Interviewer: The target is a thioredoxin-dependent peroxiredoxin from Chlorobiales: MIEEGKIAPDFTLPDSTGKMVSLSEFKGRKVLLIFYPGDDTPVCTAQLCDYRNNVAAFTSRGITVIGISGDSPESHKQFAEKHKLPFLLLSDQERTVAKAYDALGFLGMAQRAYVLIDEQGLVLLSYSDFLPVTYQPMKDLLARIDAS

The starting nanobody, numbered sequentially, is: QVQLVESGGGLVQAGGSLRLSCAASGRTSIIAVTGWFRQAQGKEREFVATIQTYTGDTYYTNSVKGRFTISRDDATNTVYLQMNSLKPEDTAIYYCAASWVYDEEGVDKADEYDYWGQGTQVTVSS

Backbone model:
């Protein structure tokens, strides 16, 4: 994982409609990047639905949540519509952003990872799940965010 | 920063239709929800309709359900309000509003919206 206290690497990725979105557009807000292995898998669905059900905890902390996976923009659109996910989902099909954040796991697949970026672009928290079948439940994620 | 520009207002007879447009520019990728509010002369600004960017979910105030339709064109960053079966009571300045965050409990509350347009007048004559 990239080092806490460093400037977060900028990137530009397509959203679910194919529109290009840059990390630098979010300066002035805290950003939580969630790297996840793939849309519509049981663990990723459970993770993002847990965060959807608790979205007020992010908004009360001034945090914008952005999901990043190797899935296509169309896959992200269907995933968000199906599960009513109120999050921006960005398509990293080439895995270049996952690589820049040290969020690549075995066989070049994206790890489940969490990167909190402050209003100025500094990394406050950088963490990855050890096991591919686990995720940080909302309560545990908030405890890490609050300690950072 | 986000700029919102409304258009499509005007004078229309009761029973008629208008389509309002809200064009967003600037840092539009941060917009999670877009809505319409209206303010009649001498009254408080009231919620009309909202659309969630990522889910496409829509919400309407009761007095416009079945008559008004909110929609979004992602390619142009434009949100529309199709207003059918207009009544004199719909006469107001209509404001486009947008927010960074989606909160289902706050979609109808003006203070939950960070960016506002200048407004467009809709006048429905009897």

Designer: All structures and binding outcomes here are computed predictions, not measurements.

Interviewer: In R27K+W100F, CDR1's Arg27 was hydrogen-bonding to the target backbone at Glu25 and Lys27, and CDR3's Trp100 lay against target Arg29. What's the predicted effect on binding?

Designer: Negative. No reliable pose emerges. Lysine offers fewer hydrogen-bond donors and phenylalanine less surface, and either could matter.

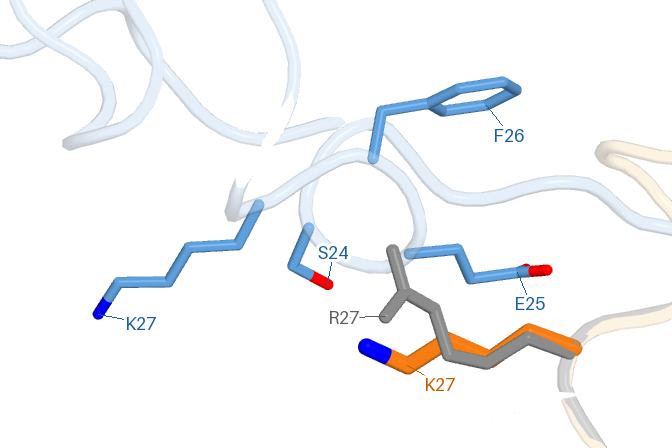
R27K near target Glu25 and Lys27, with the old side chain gray, the new orange and target residues blue. Throughout, dashed lines are the polar contacts of just the one model drawn; the text goes by what most predictions agree on, which may be fewer bonds.

Interviewer: R27Y+Q52R+Y54D+W100Y also alters CDR2, where Gln52 touches target Pro86 and Tyr54 covers Pro86, Phe87 and Leu88. What consequence is predicted?

Designer: Binding becomes weaker, with no dependable placement. Aspartate may suit that hydrophobic patch poorly, though four replacements share the blame.

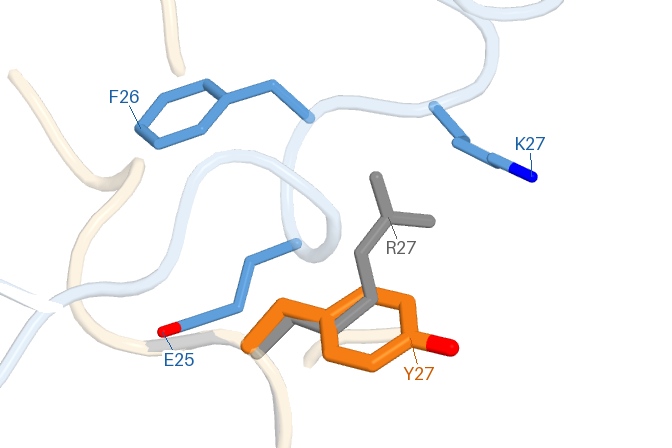
R27Y, overlaid on the earlier pose, near target Glu25, Phe26 and Lys27.

Interviewer: CDR1's Ser29 touches target Val21 and hydrogen-bonds to Glu25. Does S29T+W100I hold on more tightly?

Designer: Seemingly not; its predicted grip loosens and its position is uncertain. Threonine's extra methyl may crowd the site, or the tryptophan ring may be missed.

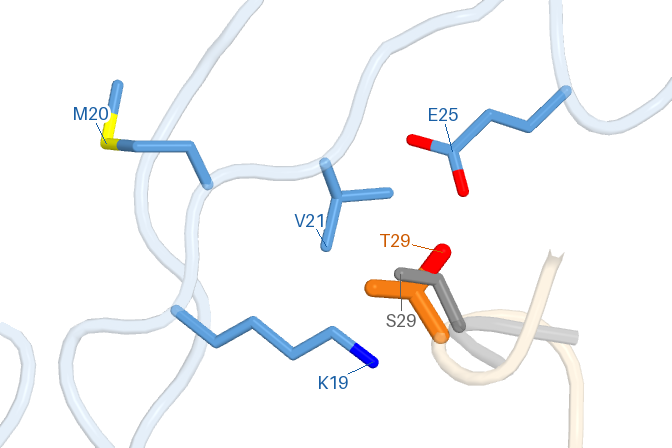
S29T, overlaid on the earlier pose, near target Val21 and Glu25.

Interviewer: R27Y+S29R+Q52I+V101S includes CDR3's Val101, which rests on target Thr59. What is the expected outcome?

Designer: Probably diminished binding, without a trustworthy pose. Losing both CDR1 residues that hydrogen-bond to target Glu25 is one possible cause. The starting design remains the running best.

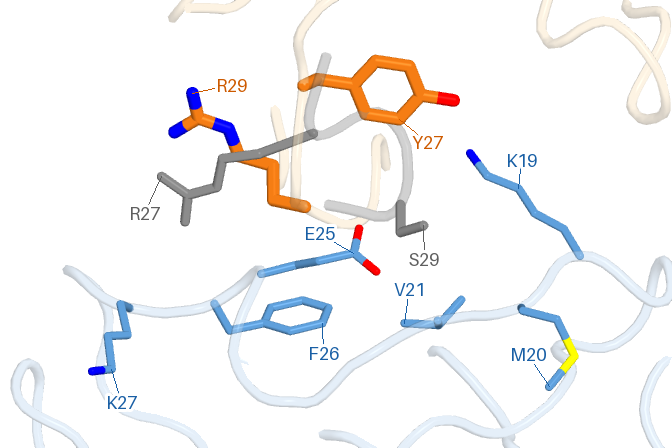
S29R+R27Y, overlaid on the earlier pose, near target Val21, Glu25 and Lys27.

Interviewer: In CDR2, Thr55 leans on target Lys84 and Asp57 forms a salt bridge with it. What's the predicted effect of T55G+D57S?

Designer: Positive, and this becomes the running best. Gly55 only grazes target Ala80, Glu81, Lys84 and Leu85, while Ser57 brushes Lys84. These light contacts don't explain the gain, though smaller residues may let the loop settle closer.

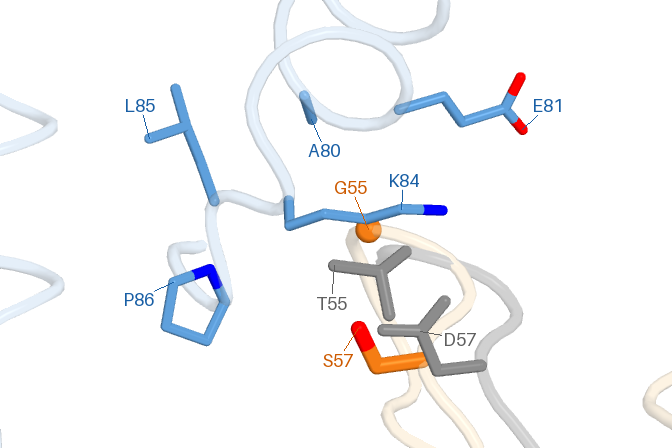
T55G+D57S near target Ala80, Glu81, Lys84 and Leu85.

Interviewer: V101L+Y102E+D111S+D114N is all in CDR3. Val101 touches target Thr59, Tyr102 touches target Pro86, and neither aspartate has a lasting contact. What consequence is predicted?

Designer: Binding becomes stronger, so all four carry forward. Leu101 keeps the Thr59 contact, Glu102 lies against target Thr64 and hydrogen-bonds to Val65's backbone, and binder Asp103 gains target Val55 and Ala56. Positions 111 and 114 stay out of contact. Anchoring to the target's strand plausibly helps, but no replacement is isolated.

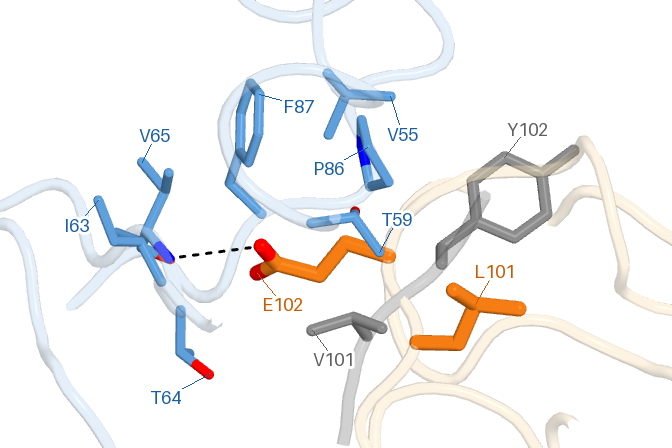
Y102E+V101L near target Thr59, Thr64, Val65 and Pro86.

Interviewer: Binder Ser29 now also touches target Phe26, and Tyr54 hydrogen-bonds to target Asp15 while covering Phe87 and Leu88. Does S29I+Y54L grip more tightly?

Designer: Seemingly not; the predicted grip loosens greatly, with no credible pose. Both replacements remove a hydrogen-bonding hydroxyl, which greasy side chains probably cannot make up for.

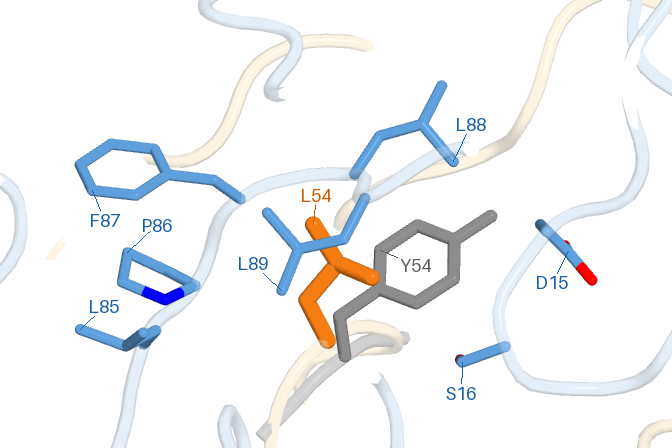
Y54L, overlaid on the earlier pose, near target Asp15, Phe87 and Leu88.

Interviewer: Binder Leu101 touches target Thr59, and Asp103 sits on the target helix at Val55, Ala56 and Thr59. What is expected of L101F+D103P?

Designer: Probably diminished binding. Phe101 reaches target Arg29, Thr59 and Gly62, but Pro103 has no lasting contact. Binder Glu102 shifts to the helix, losing Thr64 and the Val65 bond, and Glu104 meets target Ser60. The new contacts apparently don't repay those losses.

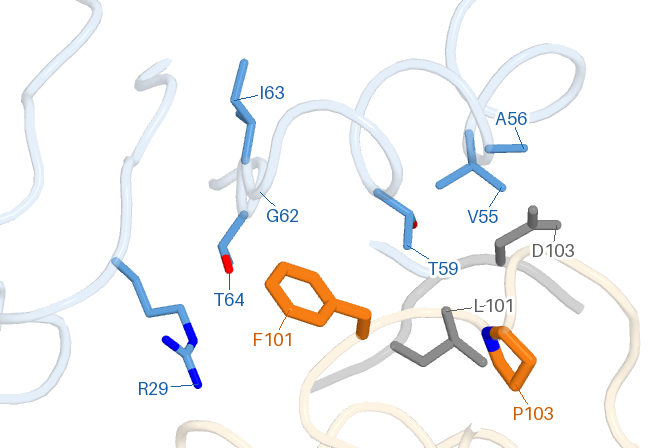
L101F+D103P near target Arg29, Val55, Ala56 and Thr59.

Interviewer: I30P+Y54F+G55H+S57A changes CDR1's Ile30, which touches target Phe26, along with Tyr54 and its lightly engaged neighbours. What's the predicted effect?

Designer: Strongly negative, with no reliable placement. Phenylalanine cannot hydrogen-bond to target Asp15, histidine may crowd the loop, and proline may distort CDR1. Their effects can't be separated.

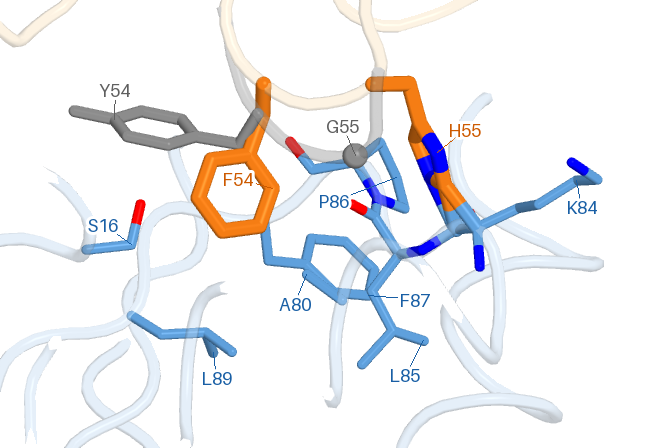
Y54F+G55H near target Lys84, Leu85, Pro86 and Phe87.

Interviewer: S29Y+G55L+E102R+D103P replaces small residues facing target Glu25 and Leu85, plus the pair holding the target's strand and helix. What consequence is predicted?

Designer: Binding becomes much weaker, and no convincing pose appears. Added bulk and a charge reversal may disturb all three loops.

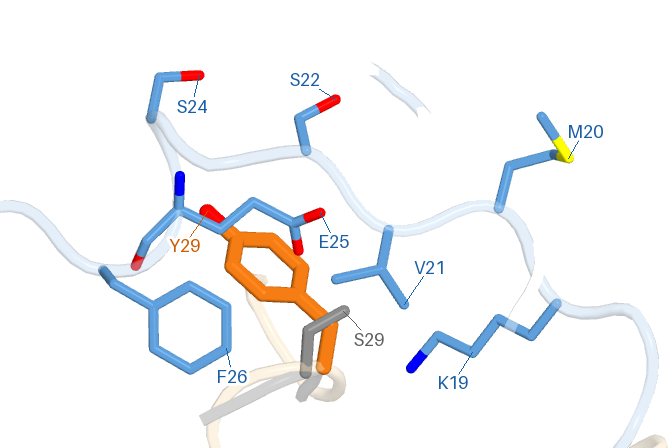
S29Y, overlaid on the earlier pose, near target Val21, Glu25 and Phe26.

Interviewer: S57D+D103S restores the aspartate where serine skims target Lys84, and shortens the residue on the target helix. Does it hold more tightly?

Designer: Seemingly not; the modelled grip loosens. Asp57 touches Lys84 without regaining the salt bridge, and Ser103 only grazes target Val55, Ala56 and Thr59. Although binder Glu102 adds packing on target Val65, thinner helix contact may cost more.

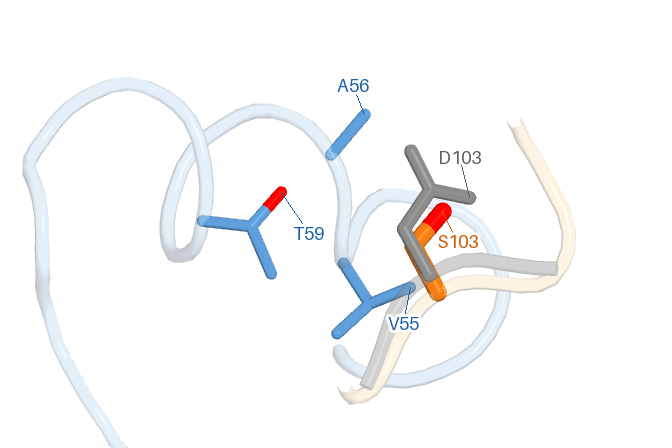
D103S near target Val55, Ala56 and Thr59.

Interviewer: What is expected of S29E+Q52F, where Ser29 bonds to target Glu25 and Gln52 now hardly reaches target Pro86?

Designer: Probably greatly diminished binding, with no settled pose. A glutamate could repel Glu25, though the bulky phenylalanine may contribute.

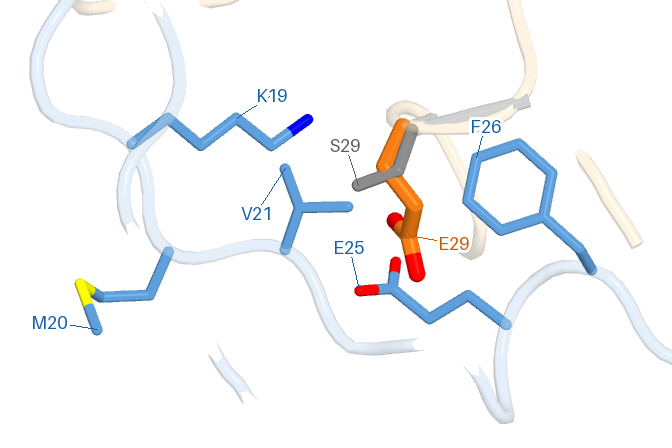
S29E, overlaid on the earlier pose, near target Val21, Glu25 and Phe26.

Interviewer: R27Q+T28Q+W100Q+D103I replaces Arg27, bonded to the target backbone, Thr28, hydrogen-bonded to target Lys19, and the residues on target Arg29 and the helix. What's the predicted effect?

Designer: Strongly negative. Gln27 and Ile103 lack steady contacts, Gln28 moves to target Glu25, and Gln100 scarcely reaches Arg29. Binder Ser29 loses target Val21 and Glu25, and Leu101 loses Thr59. Gains elsewhere, including a salt bridge from framework Asp74 to target Lys77, apparently cannot offset this.

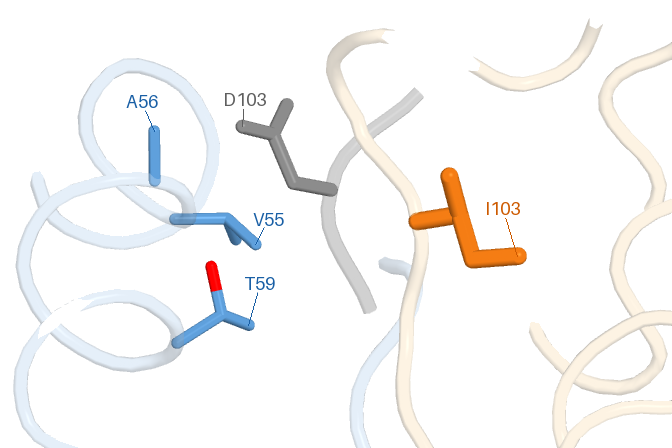
D103I near target Val55, Ala56 and Thr59.

Interviewer: In I30P+E102D, Ile30 was touching target Phe26, and Glu102 was holding target Thr64 and Val65. What consequence is predicted?

Designer: Binding becomes much weaker. Pro30 still touches Phe26, but Asp102 hydrogen-bonds to target Thr59 instead of Val65. Aspartate keeps the charge yet is one carbon shorter, so reach may matter, although proline could also be responsible.

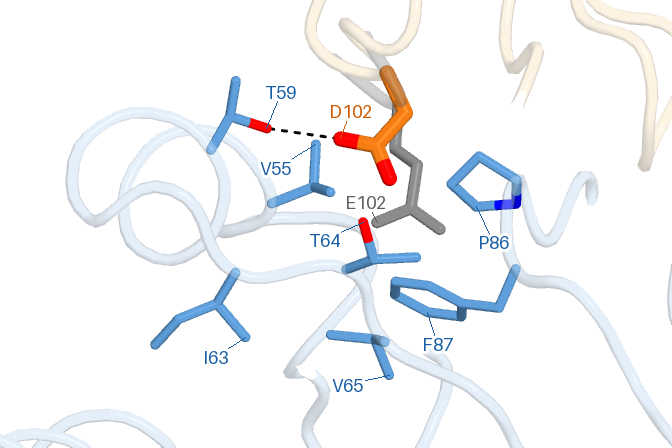
E102D near target Thr59, Thr64 and Val65.

Interviewer: E102R+D103S removes both acids facing the target's strand and helix. Does it hold more tightly?

Designer: Seemingly not; its predicted grip loosens. Arg102 just brushes target Val55 and Thr59, and Ser103 keeps only Ala56. Arginine's side chain cannot accept a backbone hydrogen bond as glutamate's can, which may be part of the cost.

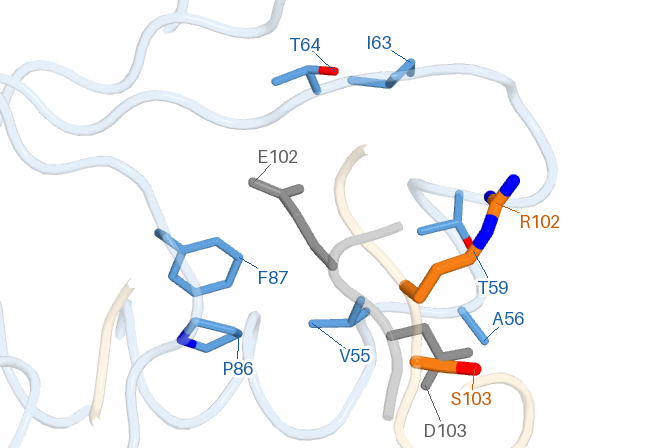
E102R+D103S near target Val55, Ala56, Thr59 and Thr64.

Interviewer: S99G+D108S changes two CDR3 residues with no steady target contact. What is the expected outcome?

Designer: Probably improved binding, giving a new running best. Neither new residue engages the target. Binder Trp100 gains target Phe26, Thr28 packs against Lys19, and Asp74 pairs with Lys77. Meanwhile binder Ile30 loses Phe26, Leu101 loses Thr59, and Arg27 drops its bond to Lys27. The effect seems indirect, perhaps through a reshaped loop.

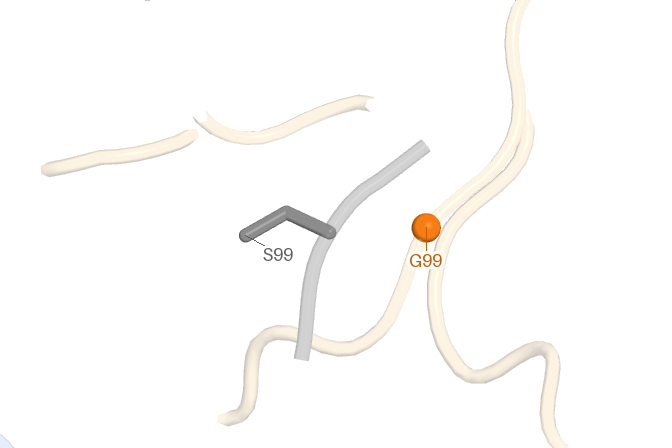
S99G, with no target residue close enough to be drawn.

Interviewer: Which design is best overall?

Designer: That one, carrying T55G+D57S+S99G+V101L+Y102E+D108S+D111S+D114N. It has a confidently modelled interface and is predicted to bind far better than the start: QVQLVESGGGLVQAGGSLRLSCAASGRTSIIAVTGWFRQAQGKEREFVATIQTYGGSTYYTNSVKGRFTISRDDATNTVYLQMNSLKPEDTAIYYCAAGWLEDEEGVSKASEYNYWGQGTQVTVSS

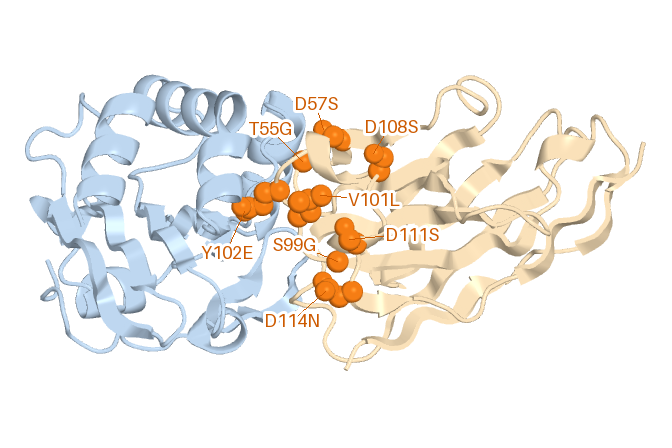
The final complex, with the target pale blue, the binder pale orange and changed side chains as orange spheres.

Interviewer: What does this target want from a binder?

Designer: The predictions favor a mix of polar anchors and aromatic packing, though every replacement comes in combination, so individual preferences are inferences.

In CDR1, they favor Arg27 and a small Ser29, which meet target Glu25 with a salt bridge and a hydrogen bond, and Thr28 against target Lys19. In CDR2, Tyr54 supplies a hydroxyl for target Asp15 and a ring for Pro86, Phe87 and Leu88. Gly55 lies close enough to bond backbone to backbone with target Leu85.

In CDR3, they favor a large aromatic, Trp100, across target Phe26, Arg29, Thr64 and Leu88. Position 102 suits glutamate, long enough to reach target Val65's backbone, and position 103 suits aspartate against the Val55, Ala56 and Thr59 helix. Framework Asp74 adds its salt bridge to target Lys77.

Avoid larger residues at binder positions 29 and 55, proline at 30 or 103, losing Tyr54's hydroxyl or Trp100's ring, and shortening Glu102 or reversing its charge. The starting salt bridge to target Lys84 appears dispensable.